Engineer: The target is Group-specific protein: MIIVDGSWTFDTDLMIQYAEKDERTSYERDMLNQFRKYSYWRYCQIRDCVNPRKCKRLKLNDVRERLEEEEENLIFTTDILKISNEEVFFILDFIETYFELVS

The starting nanobody, numbered sequentially along its chain, is: QVQLQESGGGLVQAGGSLRLSCAASEHISSRYPMGWFRQAPGKEREFVAAIRWSGGSTYYADSVKGRFTISRDNAKRTQYLQMSSLKPEDTAVYYCAAVLGLSKSGKNAKVLYWGQGTQVTVSS

Modelled complex:
């Protein structure tokens, strides 16, 4: 999947490869760091779309659960943010796997 | 050096039951959603079922809902696919897999790691 954010272009297959490496070139590290910033920003937007009551301690698993329990939540989120279902679930899984969120 | 090892395949009569197992290395078993895909002769691999480490959420293809149950044993780093009410159409090679981007449909999940496969044959 290709994700475009302004002048940045992220290939999600490359982001996985870079995240799996023990040692990275400076280019790979910079790309992964930019994708970390993008992913967190998108995660916050996704979380806000499924948190109309503004629960202060909504965790990533709660966000995923709300998106999957009611189809309306996923439709609303993707329509508002103009991103695909594929990107939504990729972002959640990538953050959980590689970027560890403070709970 | 990542390994997924399937076991429990075999020959079973229609209406019968079978349990598949997938043992995963430590760094897989605690990180990725795990699941099963199958490939019948002359067909493409298709999603069957998956389970997350976090929260224990389960996902099933429509063709197996109500008949198959996926579960896991965290202490053994093993996931299980309990297959019941088996039909000849379930005949396939079953592959254990680790994935990212898992959703309710299972369609767009990226497979990171494949097992070697185990044959399931359902006779009429």
């Amino acid at each position: 999947m290709i994700i475009v954010d302004g002048s940045w272009t992220f290939d999600t297959d490359l982001m996985i490869q870079y995240a799996e490496k023990d040692e990275r070139t400076s280019y790979e590290r910079d790309m992964l760091n930019q994708f970390r910033k993008y992913s967190y920003w998108r995660y916050c937007q996704i979380r806000d779309c499924v948190n109309p009551r503004k629960c202060k301690r909504l965790k990533l698993n709660d966000v995923r659960e709300r998106l999957e329990e009611e189809e309306e939540n996923l439709i609303f989120t993707t329509d508002i943010l103009k991103i695909s279902n594929e990107e939504v679930f990729f972002i959640l899984d990538f953050i959980e796997t590689y970027f560890e969120l403070v709970s | 050096q990542v390994q997924l090892q399937e076991s429990g395949g075999g020959l079973v009569q229609a209406g019968g039951s079978l349990r598949l197992s997938c043992a995963a290395s430590e760094h897989i078993s605690s990180r990725y959603p795990m699941g099963w895909f199958r490939q019948a002769p002359g067909k493409e691999r298709e999603f069957v079922a998956a389970i997350r480490w976090s929260g224990g959420s389960t996902y099933y293809a429509d063709s197996v809902k109500g008949r198959f149950t996926i579960s896991r044993d965290n202490a053994k780093r093993t996931q299980y696919l309990q297959m019941s009410s088996l039909k000849p159409e379930d005949t396939a090679v079953y592959y254990c897999a680790a994935v990212l981007g898992l959703s309710k449909s299972g369609k767009n999940a990226k497979v990171l790691y494949w097992g070697q496969g185990t044959q399931v044959t359902v006779s009429s």

Analyst: All structures and binding changes here are computational predictions, not measurements.

Engineer: What does L100F+K110E do in CDR3?

Analyst: It is predicted to be strongly deleterious. The binder's Leu100 originally rests against the target's Ile16, Asp93, Thr97 and Tyr98, while its Lys110 forms a salt bridge with target Asp13. The variant cannot be placed reliably. Glutamate may repel Asp13, but the effects of the two swaps can't be separated.

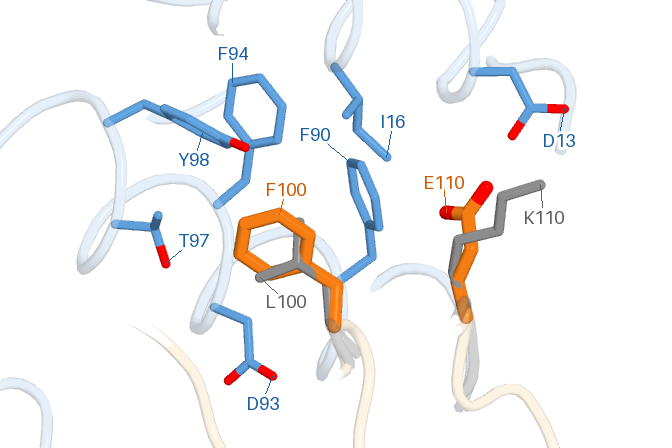
L100F+K110E is overlaid on the earlier pose, with old side chains gray, new ones orange and target residues, including Asp13, Ile16 and Tyr98, blue. Here and below, any dashes link polar atoms that lie close in one sampled model; the text follows the consensus of the predictions, so the two can differ.

Engineer: What about R52W in CDR2?

Analyst: That is a large predicted loss. The binder's Arg52 pairs with target Asp93, despite lying against the like-charged Arg64. Tryptophan leaves the binding mode uncertain, perhaps because a bulky ring replaces that polar link.

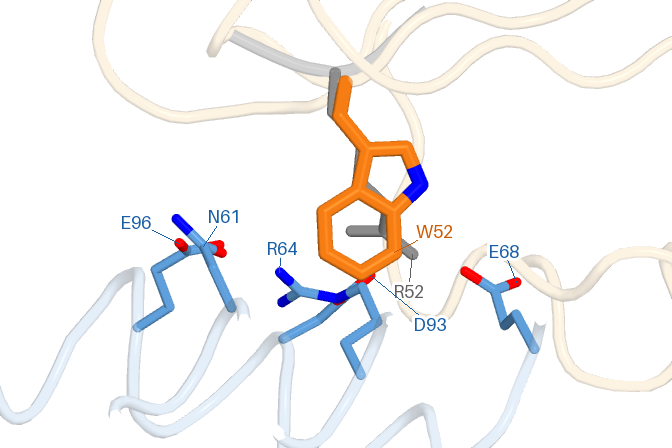
R52W is superimposed on the earlier pose near target Arg64, Glu68 and Asp93.

Engineer: And L100R+G101I+L102R in CDR3?

Analyst: It is computed to be highly unfavorable. Binder Gly101 and Leu102 normally hydrogen-bond to target Asp93 through their backbone, and the variant has no dependable pose. Replacing two leucines with charged side chains may disrupt the loop's fit, though no swap is isolated.

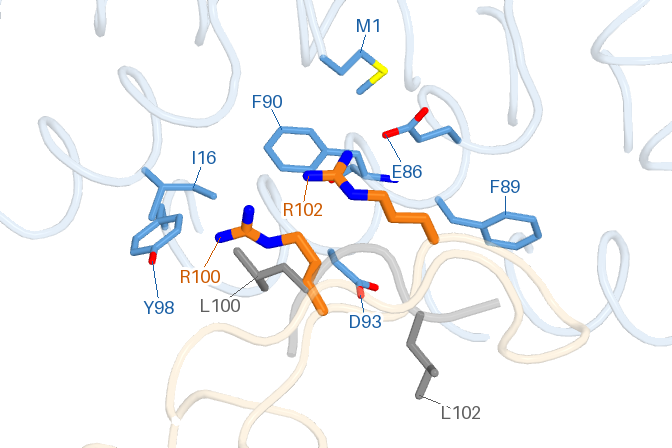
L100R and L102R are overlaid on the earlier pose near target Ile16, Phe90 and Asp93.

Engineer: How does Y59F+S103L+K110Y fare?

Analyst: It is far inferior by the score. The binder loses the Tyr59 hydroxyl in CDR2, where it hydrogen-bonded to target Glu68, and the charge facing target Asp13. Its small Ser103, against target Phe89, also grows. Without a trustworthy pose, any of these could be responsible.

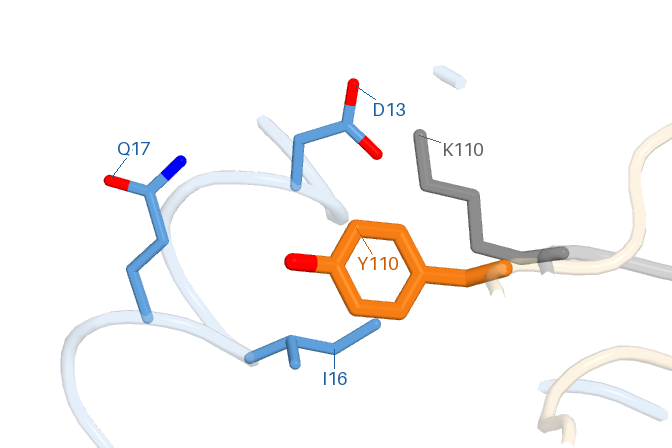
K110Y is shown with target Asp13, Ile16 and Gln17.

Engineer: What happens with Y59R+S103K?

Analyst: The design is predicted to bind much more weakly. Positive charges replace the binder residues touching target Glu68 and Phe89, and no reliable complex emerges. A nearby acid evidently doesn't guarantee that a basic side chain will fit.

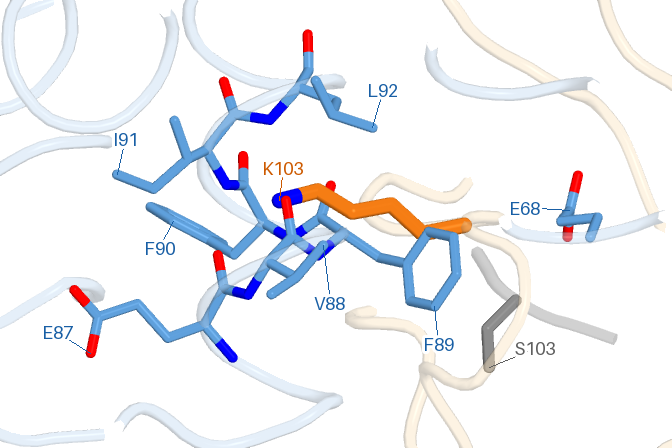
S103K is laid over the earlier pose near target Glu68, Phe89 and Phe90.

Engineer: What about R31Y+Y32R+Y113F?

Analyst: It brings a large predicted loss. In CDR1, Arg31 lies against the target's Thr97 and Tyr98, while Tyr32 touches Thr97 and hydrogen-bonds to target Glu20. Tyr113 of CDR3 only grazes Glu20. The variant's placement is uncertain, so contacts can't identify the cause.

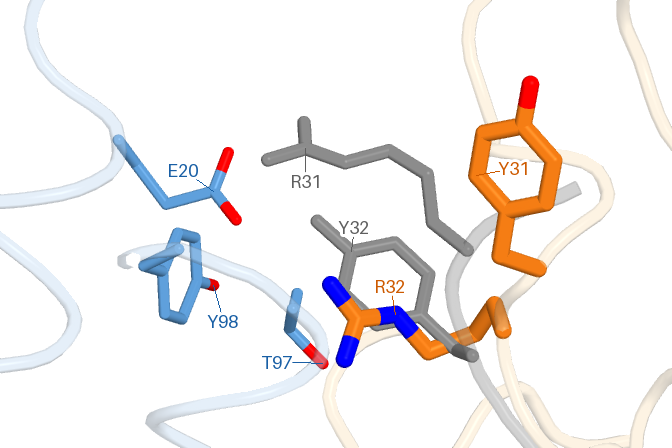
R31Y and Y32R are overlaid on the earlier pose beside target Glu20, Thr97 and Tyr98.

Engineer: And N108F alone?

Analyst: That swap is predicted to be strongly deleterious, so the starting sequence remains the working design. Asn108 in CDR3 sits against target Glu86. Phenylalanine yields no convincing pose, possibly because a large nonpolar ring is a poor neighbor for a carboxylate.

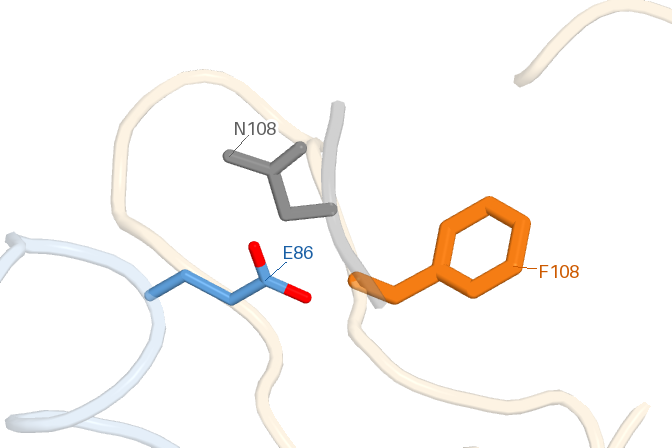
N108F is shown beside target Glu86.

Engineer: What does Y32L+L100F+K107P do?

Analyst: It gives a large predicted gain and becomes the working design. The binder's Phe100 keeps leucine's contacts with target Ile16, Asp93 and Tyr98, leaves Thr97, and reaches Phe90 and Phe94, suggesting that a ring fills this aromatic patch better. Binder Leu32 still touches Thr97 but gives up the bond to target Glu20. Pro107 in CDR3, like the lysine before it, makes no lasting contact, though it might stiffen the loop.

Elsewhere, binder His27 and Ser29 gain hydrogen bonds to target Asp22 and Glu20 respectively, and binder Arg52 pairs with target Glu68. The binder's Tyr59 leaves Glu68, and its Gly101 loses the bond to Asp93. No single swap can take the credit.

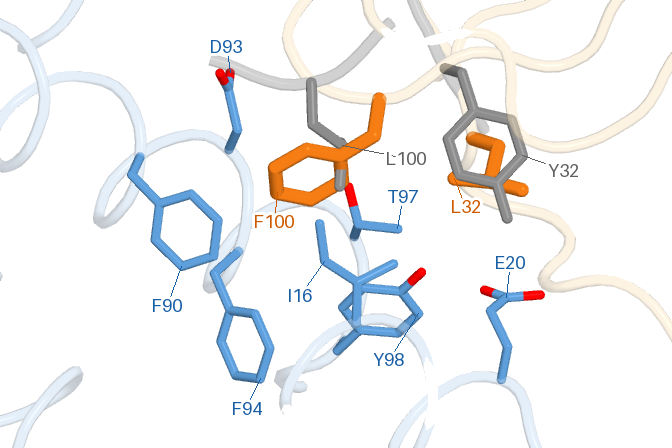
L100F and Y32L are shown with target Ile16, Glu20, Phe90, Phe94 and Thr97.

Engineer: On that background, what about K104R in CDR3?

Analyst: It is predicted to be neutral and isn't kept. Arginine retains lysine's packing against target Glu68 and adds a salt bridge. However, binder Arg52 loses its own bridge to Glu68, and binder Ser54 its bond to target Asn61, so the changes may cancel.

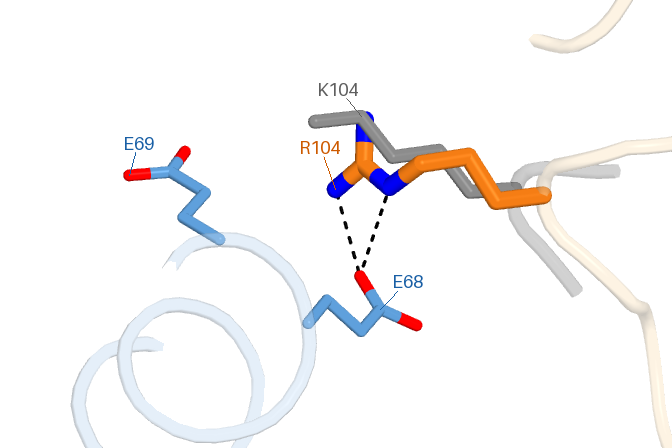
K104R is shown near target Glu68 and Glu69.

Engineer: And K104R+K110Y together?

Analyst: The pair is computed to be unfavorable. Binder Tyr110 hydrogen-bonds to target Thr12 and Asp13 and lies against Thr12, Ile16 and Phe90, but the Asp13 salt bridge is gone. Binder Arg104 hardly reaches Glu68, and His27 and Ser29 in CDR1 lose hydrogen bonds. The added contacts apparently don't repay these losses.

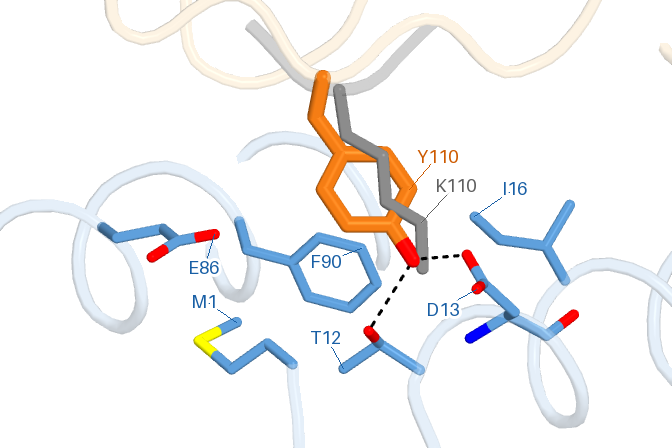
K110Y is shown near target Thr12, Asp13, Ile16 and Phe90, with the old binder laid onto the new pose.

Engineer: How does S30R+L32Y fare in CDR1?

Analyst: It is far inferior by the score. The binder's restored Tyr32 trades packing against target Thr97 for hydrogen bonds to Glu20 and Tyr98, while position 30 has no stable contact before or after. The binder shifts, gaining some links but losing those from its His27 to Asp22, Ser29 to Glu20 and Arg52 to Glu68.

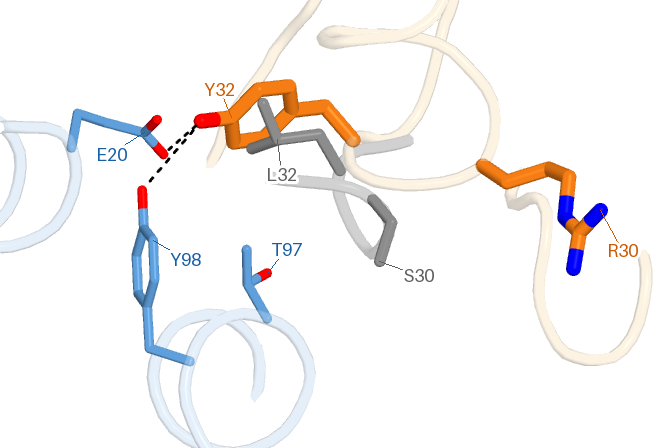
S30R+L32Y is shown with target Glu20, Thr97 and Tyr98.

Engineer: What about L32Y+P107R?

Analyst: It is predicted to bind much more weakly. Binder Arg107 finds no steady partner, and Tyr32 again bonds to target Glu20 and Tyr98 as the pose moves and the same links break. Since both designs share L32Y, leucine probably suits this arrangement better, although neither isolates it.

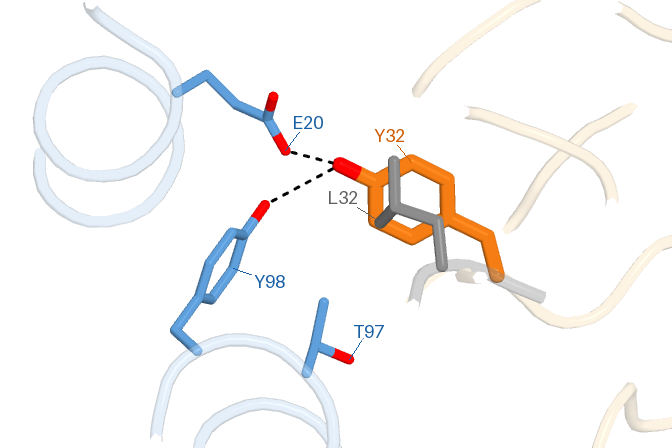
L32Y is shown beside target Glu20, Thr97 and Tyr98.

Engineer: What comes of S29F+L32A+G101T?

Analyst: The result is a large predicted loss. In the working design, Ser29 bonds to target Glu20 and touches Tyr98, Leu32 meets target Thr97, and Gly101 brushes target Asp93. The variant can't be positioned with confidence. Losing the serine hydroxyl or leucine's packing could contribute.

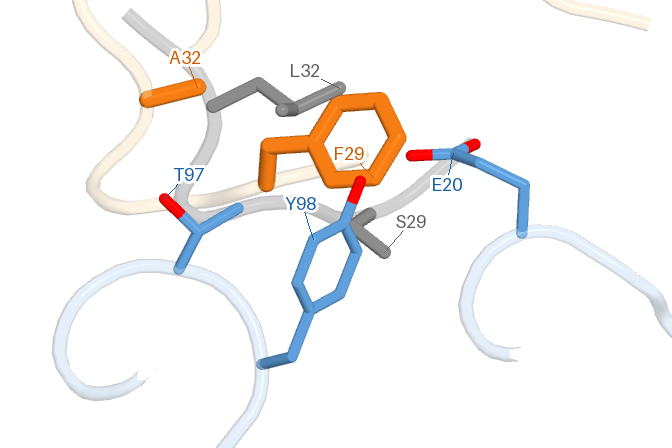
S29F and L32A are shown with target Glu20, Thr97 and Tyr98.

Engineer: And R31L+S54W?

Analyst: That is computed to be highly unfavorable. Binder Arg31 touches target Thr97 and bonds to the backbone of Phe99, while Ser54 in CDR2 bonds to target Asn61 and Glu96. The new pose is unresolved, but leucine's side chain can't hydrogen-bond, and tryptophan may crowd serine's site.

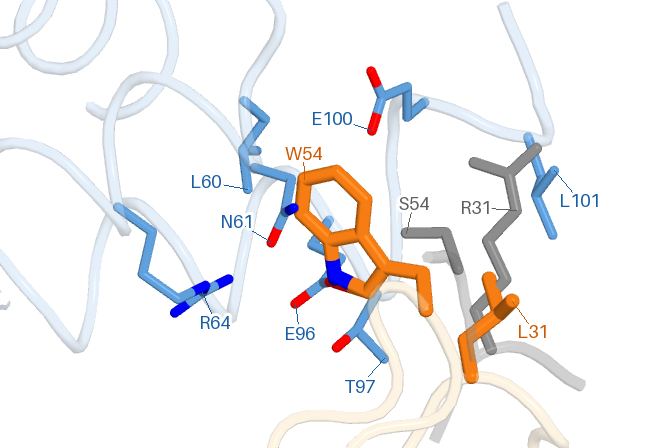
R31L+S54W is shown near target Asn61, Glu96 and Thr97.

Engineer: What does G101R do?

Analyst: It is predicted to be deleterious. Where glycine only skims target Asp93, arginine forms a salt bridge with target Glu86, while binder Ser54 loses its bond to Asn61. The contacts don't clearly explain the net loss.

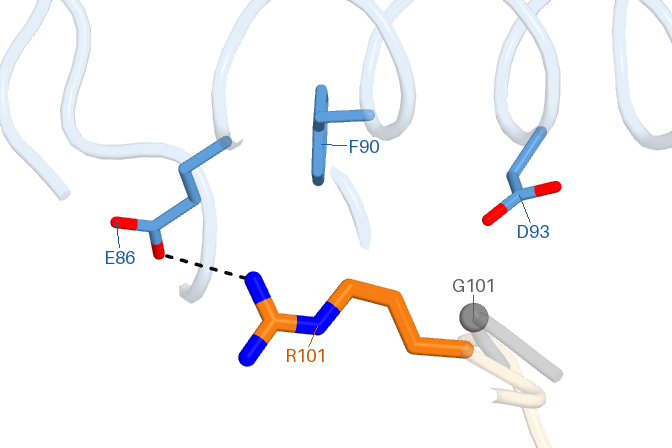
G101R is shown with target Glu86, Phe90 and Asp93.

Engineer: How about R52N+K104H?

Analyst: It is inferior by the score. In the working design, Arg52 forms salt bridges with target Glu68, Asp93 and Glu96, whereas asparagine scarcely reaches Glu96. Binder position 104 switches from target Glu68 to Phe89. Asparagine may be too short, though histidine could share the blame.

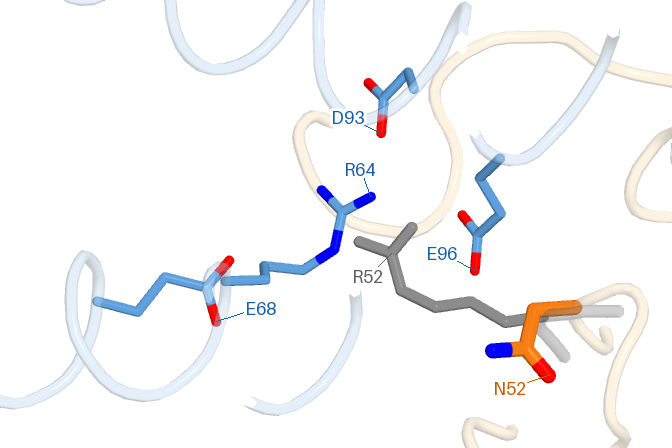
R52N is shown among target Arg64, Glu68, Asp93 and Glu96.

Engineer: What does G101I do?

Analyst: It is predicted to be beneficial and joins the working design. Binder Ile101 restores the backbone hydrogen bond to target Asp93. The binder's Tyr59 returns to Glu68, its Phe100 exchanges target Tyr98 for Thr97, and its His27 releases Asp22. A branched side chain may hold the backbone in a bonding shape better than glycine or arginine does. This swap also appeared in L100R+G101I+L102R, where its companions or the different background may have masked its value.

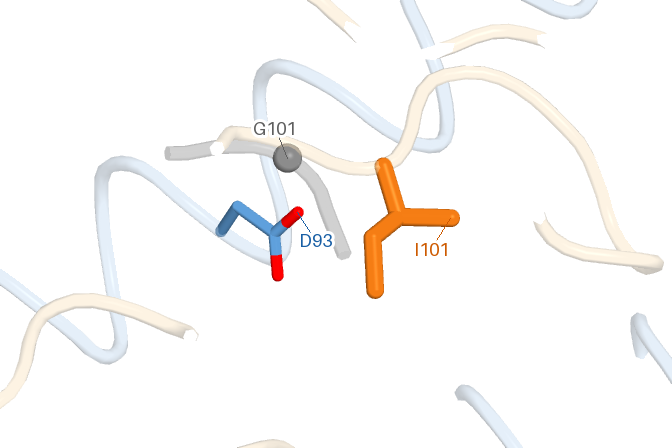
G101I is shown beside target Asp93.

Engineer: And F100K+K104Y?

Analyst: That design is predicted to bind far more weakly. Binder Lys100 pairs with target Asp13 and still touches Ile16, but abandons Phe90, Asp93, Phe94 and Thr97. Binder Tyr104 keeps contact with target Phe89 while losing lysine's packing against Glu68 and its salt bridge to Glu71. A new charge pair seems a poor substitute for aromatic packing, although both swaps may matter.

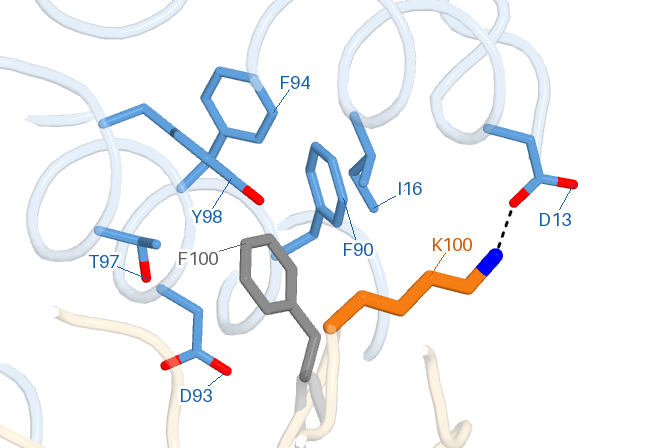
F100K is shown with target Asp13, Ile16, Phe90 and Phe94.

Engineer: What about R52Q+K104R?

Analyst: It is predicted to bind more tightly and becomes the working design. Binder Gln52 gives up arginine's salt bridges but hydrogen-bonds to target Asp93 and still rests against Arg64, now without a like charge. Binder Arg104 replaces the salt bridge to target Glu71 with hydrogen bonds to the backbone of Leu67 and Glu68, and lies along Glu68, Glu71, Leu74 and Phe89. Binder Ser57 also gains a bond to Glu68. K104R alone was neutral on an earlier background, so the gain could come from glutamine or from the combination.

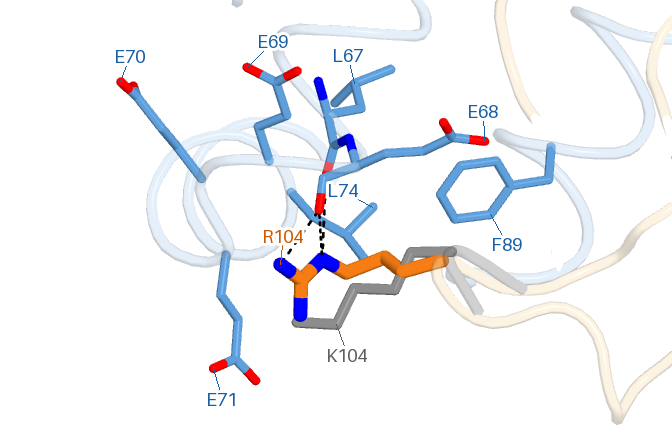
K104R is shown with target Leu67, Glu68, Glu71, Leu74 and Phe89.

Engineer: Which design is best overall?

Analyst: The one carrying Y32L+R52Q+L100F+G101I+K104R+K107P, which is far superior to the start by the score and has a confidently modelled interface: QVQLQESGGGLVQAGGSLRLSCAASEHISSRLPMGWFRQAPGKEREFVAAIQWSGGSTYYADSVKGRFTISRDNAKRTQYLQMSSLKPEDTAVYYCAAVFILSRSGPNAKVLYWGQGTQVTVSS

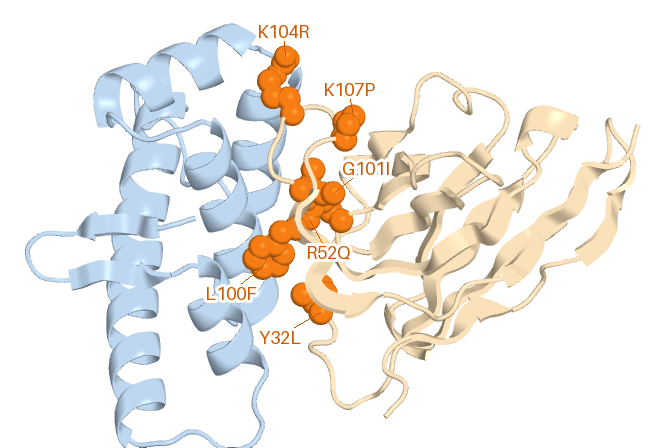
The whole final complex is shown with the target pale blue, the binder pale orange and side chains that differ from the start as orange spheres.

Engineer: What does this target want from a binder?

Analyst: The predictions favor a hydrophobic CDR3 center surrounded by polar contacts. The binder's aromatic Phe100 meets target Ile16, Phe90 and Phe94, its branched Ile101 offers a backbone bond to target Asp93, and its Leu102 lies against target Glu86 and Phe90. Of the retained swaps, only G101I shows a benefit on its own. Pro107, for instance, comes along without evidence of its separate worth.

Around that center, they favor binder Lys110 facing target Asp13, a long Arg104 reaching the target backbone at Leu67 and Glu68, and a neutral, polar Gln52 beside target Arg64 and Asp93. In CDR1 they prefer Leu32 against target Thr97. Small polar binder residues at 29, 54 and 108 serve target Glu20, Asn61 and Glu86 respectively, while binder Arg31 and Tyr59 add further hydrogen bonds.

They disfavor tryptophan at binder position 52, phenylalanine at 108 and arginine at 101, along with combinations that put a charge at 100, remove Lys110 or restore Tyr32. Although the site is rich in acids, an extra salt bridge repeatedly fails to bring a predicted gain, so each new contact has to be weighed against those it displaces.